# Side-chain requirements of an antibody Fv against a bacterial XRE family regulator

A surface rich in charged side chains is hard to bind, because each polar group that gives up water needs a partner in return. The site examined here, on a bacterial XRE family transcriptional regulator, posed this problem across helices and loops that mix arginine, lysine and acidic residues with nonpolar ones. All structures and outcomes below were predicted computationally and, though plausible, remain untested.

Target sequence: MSKPNPIPIRLKEARKRANMTQKELGIRIGMDQSSASSRMNHYEKDRHTPDVQTLQRMADELGVPLNYFFCENTESAELACLISRLSTEEKQKLIEQLNK

Starting Fv: VH: EVQLVQSGAEVKKPGESLKISCKGSGYAFTPIGMGWVRQMPGKGLEWMGIIYFGSSITRYSPSFQGQVTISADKSITTAYLQWSSLKASDTAMYYCARLEFGLDSLEFHWGQGTLVTVSS VL: DIVMTQTPLSSPVTLGQPASISCRSSQSLLDEDGDQKLYWLQQRPGQPPRLLIYEASNRLSGVPDRFSGSGAGTDFTLKISRVEAEDVGVYYCMQMLGSHWTFGGGTKVEIK

Modelled complex:
């Protein structure tokens, strides 16, 4: 069996932690006020998958990296966020540590 | 460690303009926005408004709409709170609060505060 | 605006004894996801505020377990089971449900 689509779970998780309603997030990423809530709800219910450009706009508003939406579990999602906060130098040091 | 450092205390006269700052430092970050809180002498906290970094949308509480301007620089490392014409009633402590995606919930990282005194 | 009313305004407490702070909102703080958008902050003397409790009952990491939050809808309570000297300060409830966020008036906790 294929694993479930992580995007709906990650989207709801990030939106709730950022204290946004579905409508508010939709409006912030450029959706019309009359349809924002329903379109965002379709993403969270896995009725429609957002394209990459839409995911990037959501990532920017929610303060998460784009790859967060593809993390299959909570631990990976947490790591994606933490790694995204590192400087280029800090990331290089981490890569070196993990390769030992 | 993430630190928010606010500009120093100000003593001004009514009618003068003022722009105070809040600068983030420490490490790379994925912040959601920068908010401002007023605390008048001996009084409680009042949420003034926030600028969201992704959209650059600024939202104000109604009593502050049109009274102050909240802005941020292009690097999103410094946010500003600005008055075009100060009043004596603007005497207060002003805190910046950077909103970040937390592990459990939205998290706040606070500046040390900027005391603004407006007197004739 | 959602109005937040705190009681008491002042809570002098004997060291080691409990303190209880009430917060009432003018409308329900339950959001579309089933979360209570009520938050508790502590402001120690001369310091900026810090968040203690999110979504009514959840302690942030690093907050001592003597702090507990409860309530739903319009009525919320912060309890400190055994007040310590470091707990002196002003406690605020805050709602983050509305289009603009509001604080309660604050409750000063002090050692008598």

Numbering is sequential along each chain and follows no antibody scheme. Binder residues are marked VH or VL, and all others belong to the target. Each design was made from the current lead, initially the starting Fv, and compared with it.

## CDR-H2 and CDR-H1 near Glu61 and Ala18

The VH G54D design was predicted to underperform the current lead by a wide margin. VH Gly54, in CDR-H2, had only grazed Asp60 and Glu61. The aspartate lay against Gly63 in a shifted pose that lost the contacts of VH Thr30 with Gly63 and VH Ile32 with Ala18, as well as the hydrogen bond between VH Tyr52 and Arg28. Added bulk and negative charge beside acidic residues probably forced the move.

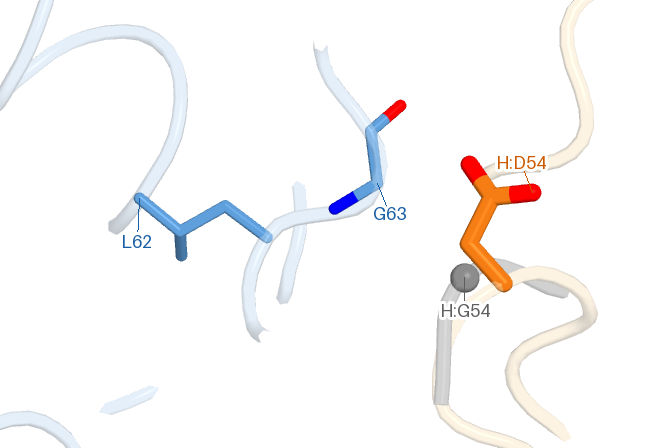
VH G54D near target Leu62 and Gly63, with the old binder overlaid on the new pose, the old side chain gray, the new one orange and target residues blue. Each close-up shows one of several predicted models, with close polar atoms joined by dashes; the discussion ignores those that don't recur across predictions.

With VH I32L, predicted binding went down. Leucine at this CDR-H1 position still met Ala18, but VH Thr30 left Gly63 and VH Phe101 left Tyr68. Since the two residues are isomers, side-chain shape was the likely cause.

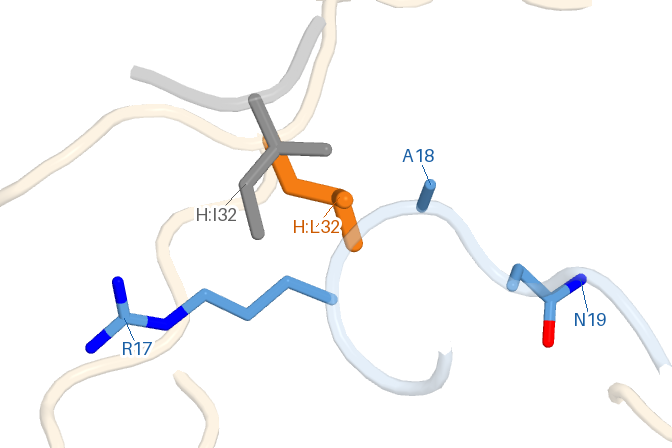
VH I32L near target Arg17, Ala18 and Asn19.

The VH I32W variant was computed to bind less tightly than the current lead. Tryptophan gave up Ala18 and found no lasting partner. The binder moved, making new contacts such as VH Pro31 with Gly63 but separating VH Phe101 from Ala14. The indole was probably too large for the space that isoleucine had filled.

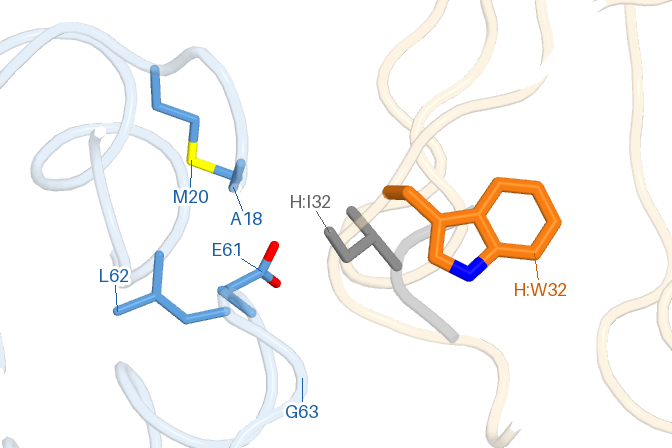
VH I32W with target Ala18, Met20, Glu61, Leu62 and Gly63.

## CDR-L1 at Asn19

Carrying VL K37T, the modelled complex appeared far less stable than the current lead. VL Lys37 had hydrogen-bonded to Asn19, which the much shorter threonine may have been unable to reach. The variant could not be placed reliably on the target, so its contacts were unknown.

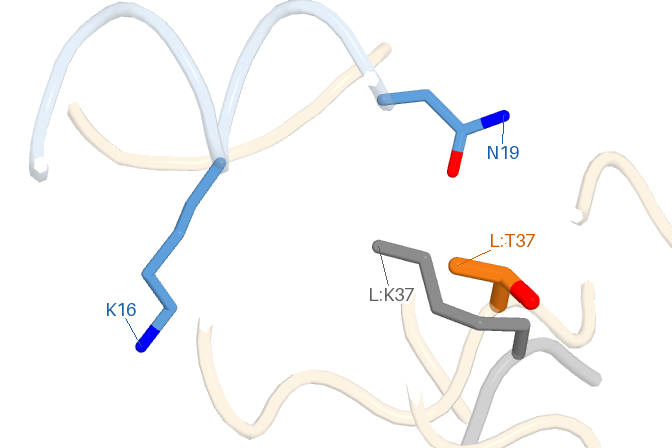
VL K37T overlaid on the earlier pose, near target Lys16 and Asn19.

## CDR-H1 and CDR-H2 around Gly63, Arg28 and Arg85

The VH G54N design underperformed the current lead in the prediction. Where glycine had skirted Asp60 and Glu61, asparagine rested on Gly63 and hydrogen-bonded to its backbone. The pose changed, and VH Ile32 traded Ala18 for Arg17, while VL Asp31 and VL Asp33 gained salt bridges to Lys16. The penalty was smaller than for aspartate, suggesting that bulk was harmful here and negative charge added to the cost.

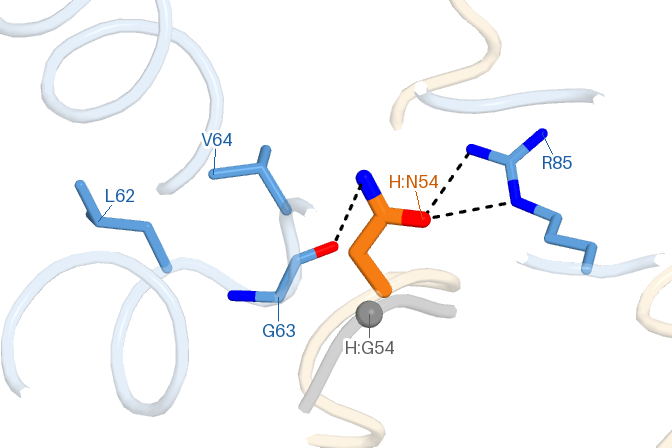
VH G54N with target Leu62, Gly63, Val64 and Arg85.

For VH I32F, computed binding fell. Like tryptophan, phenylalanine lost Ala18 and held no consistent contact, and the displaced binder drew VH Tyr52 away from Arg28. Together, the replacements implied that this position needed the shape of isoleucine more than hydrophobicity alone.

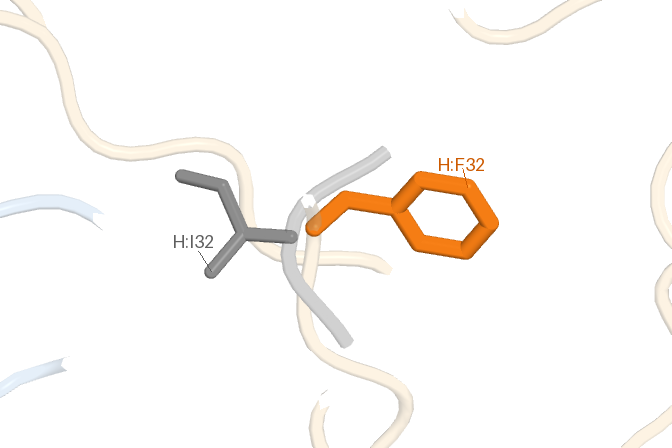
VH I32F, with no target residue close enough to be drawn.

The VH Y52K variant was predicted to bind far less tightly than the current lead. VH Tyr52 had lain against Arg28 and hydrogen-bonded to it. No dependable pose emerged for the variant, but replacing an aromatic ring with a positive charge beside arginine plausibly turned attraction into repulsion.

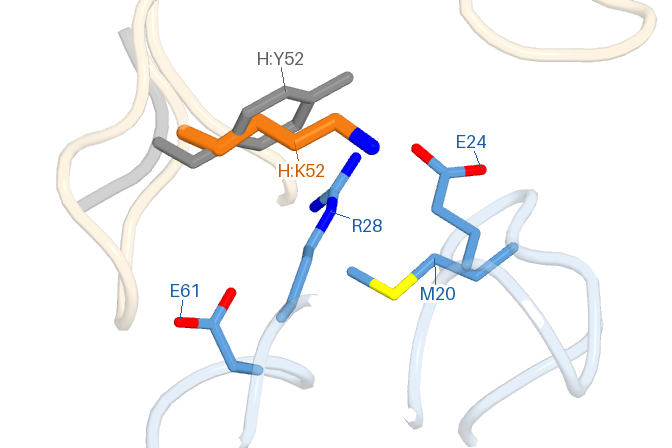
VH Y52K overlaid on the earlier pose, with target Met20, Glu24, Arg28 and Glu61.

With VH T30D, the modelled complex appeared much less stable than the current lead. The threonine's contact with Gly63 gave way to a salt bridge with Arg85, and in the altered pose VH Phe101 lost Ala14, Val64 and Tyr68. The ion pair apparently could not repay the loss of this hydrophobic packing.

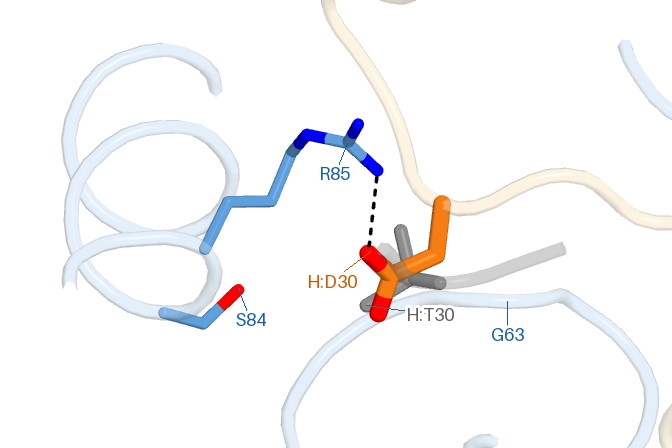
VH T30D near target Gly63, Ser84 and Arg85.

The VH A28G design was predicted to outperform the starting Fv and became the current lead. Alanine had brushed Arg85, whereas glycine made light contact with Ser84, Arg85 and Leu86. VH Thr30 left Gly63, VL Glu32 left Thr21, and VH Tyr52 lost its hydrogen bond to Arg28. Glycine may have let CDR-H1 settle more easily, but the contacts did not explain the gain.

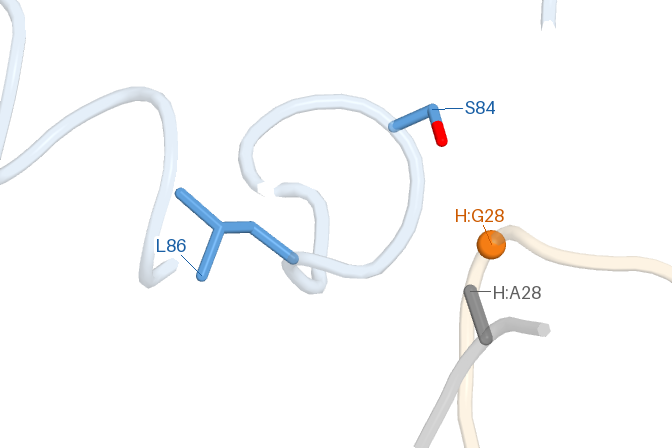
VH A28G near target Ser84 and Leu86.

## CDR-H3 at Arg17

On adding VH S105A, predicted binding went up, and this design, which retained VH A28G, became the current lead. Serine and alanine both made only marginal contact with Arg17, but nearby VH Leu103 now reached Leu82. Removing the hydroxyl may have eased burial of the loop and improved its nonpolar fit.

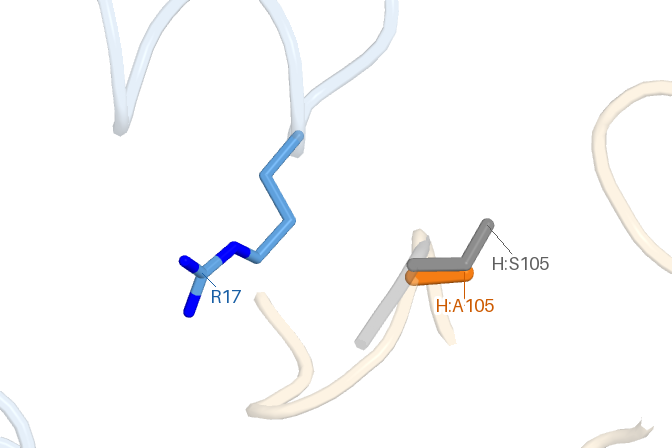
VH S105A beside target Arg17.

The VH A105D variant was expected to bind far less tightly than the current lead. Although alanine had sat near Arg17, aspartate formed no salt bridge or other persistent contact. VH Leu103 lost its backbone hydrogen bond to Arg17, and VH Phe101 lost Gly63 and Tyr68. An unpaired carboxylate probably disturbed the loop, consistent with a preference for a small nonpolar residue.

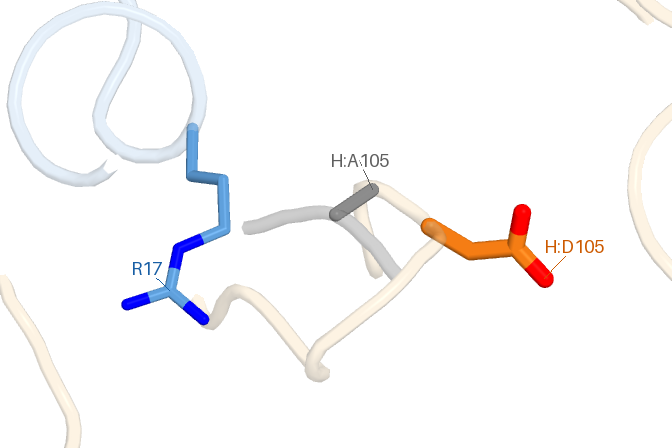
VH A105D beside target Arg17.

## CDR-H2 at Glu61

Carrying VH G54N, now alongside VH A28G and VH S105A, the modelled complex appeared less stable than the current lead. This time asparagine pressed against Asp60 and Glu61, which glycine had only skimmed, and hydrogen-bonded to Glu61. However, VH Ser55 lost Arg28 and VH Phe101 lost Gly63. In both backgrounds, the added side chain seemed to gain contacts at the expense of more useful ones.

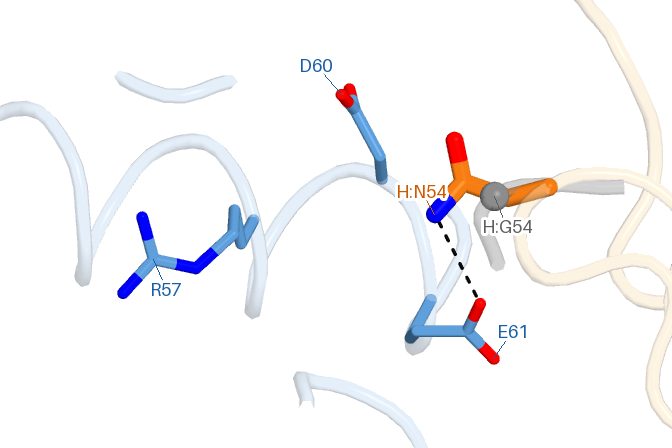
VH G54N near target Arg57, Asp60 and Glu61.

The VH S55T design was computed to fall far short of the current lead. VH Ser55 had touched Arg28 while hydrogen-bonding to Glu61 through its backbone and hydroxyl. Threonine kept these bonds but leaned on Glu61 instead of Arg28. Its branched side chain may have strained the turn, although the contacts hardly accounted for so large a drop.

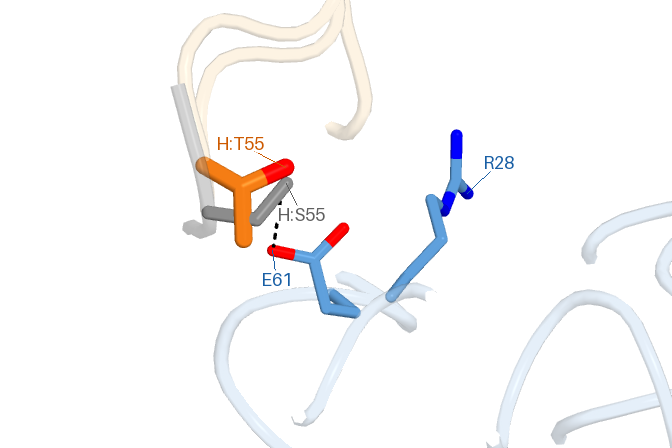
VH S55T with target Arg28 and Glu61.

With VH S55G, predicted binding decreased. Glycine preserved the backbone hydrogen bond to Glu61 but lost the side-chain bond and the contact with Arg28. Serine thus appeared to supply a useful hydroxyl without the bulk of threonine.

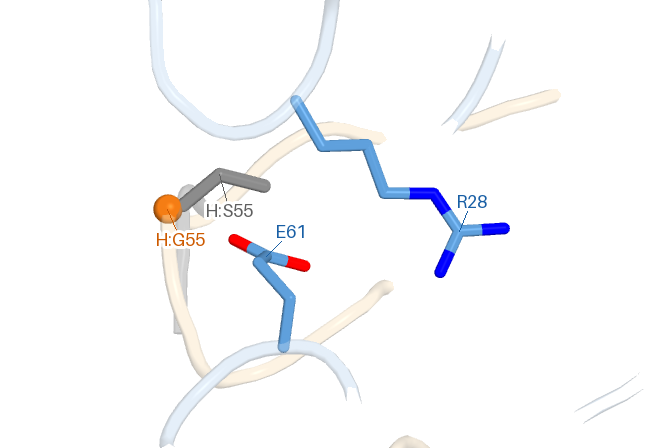
VH S55G with target Arg28 and Glu61.

## CDR-H3 at Val64, Tyr68 and Cys81

The VH F101W variant was predicted to bind less tightly than the current lead. Phenylalanine had nestled among Ala14, Arg17, Gly63, Val64, Tyr68 and Cys81, with its backbone hydrogen-bonded to Arg85. Tryptophan kept all but Gly63, reached Ala18 and hydrogen-bonded to the backbone of Ala14, while VH Tyr52 regained its bond to Arg28. These contacts did not explain the decline, though the larger ring may have been crowded.

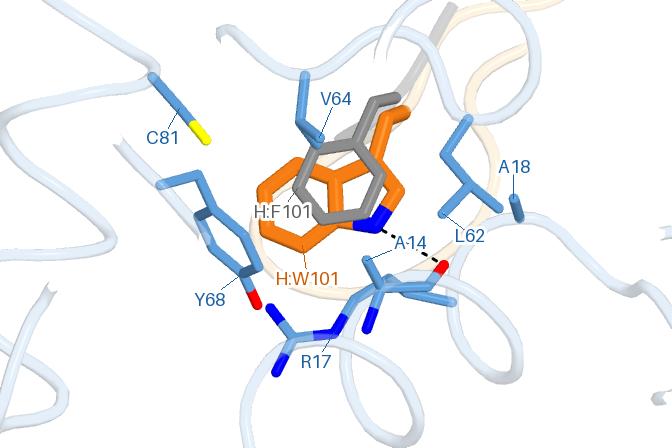
VH F101W among target Ala14, Arg17, Ala18, Val64, Tyr68 and Cys81.

## The interface as a whole

The best design combined VH A28G and VH S105A. It was predicted to be far better than the starting Fv, and its interface was modelled with confidence.

Final Fv: VH: EVQLVQSGAEVKKPGESLKISCKGSGYGFTPIGMGWVRQMPGKGLEWMGIIYFGSSITRYSPSFQGQVTISADKSITTAYLQWSSLKASDTAMYYCARLEFGLDALEFHWGQGTLVTVSS VL: DIVMTQTPLSSPVTLGQPASISCRSSQSLLDEDGDQKLYWLQQRPGQPPRLLIYEASNRLSGVPDRFSGSGAGTDFTLKISRVEAEDVGVYYCMQMLGSHWTFGGGTKVEIK

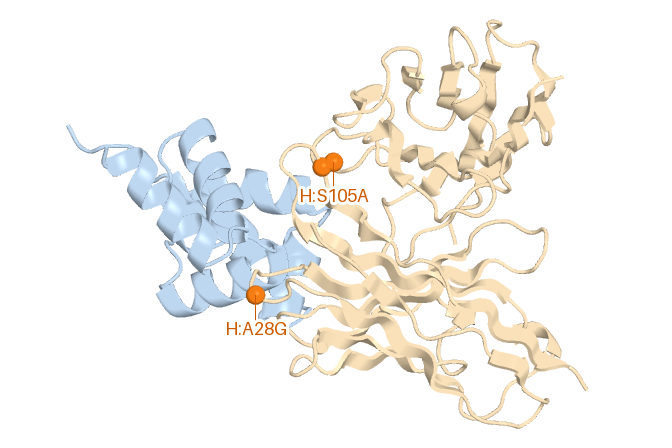
The whole final complex, with the target pale blue, the binder pale orange and the side chains changed by VH A28G and VH S105A as orange spheres.

The predictions favored a hydrophobic CDR-H3, with VH Phe101 against Ala14, Val64, Tyr68 and Cys81, VH Leu103 against Glu78 and Leu82, and the loop backbone hydrogen-bonded to Arg17 and Arg85. Around it, they favored the branched VH Ile32 on Ala18, the aromatic VH Tyr52 on Arg28, the small hydroxyl-bearing VH Ser55 at Glu61 and the long donor VL Lys37 at Asn19. Salt bridges joined VL Asp33 to Arg15, VL Asp35 to Lys16 and VH Arg59 to Glu24, although no edit probed those positions.

Where the binder only skimmed the target, the predictions preferred small residues: glycine at VH positions 28 and 54, and alanine at VH position 105. They disfavored larger side chains at VH positions 32, 54, 55 and 101, lysine facing Arg28, and aspartate at VH positions 30, 54 and 105. Preserving the fit around VH Phe101 appeared to be worth more than adding a hydrogen bond or salt bridge.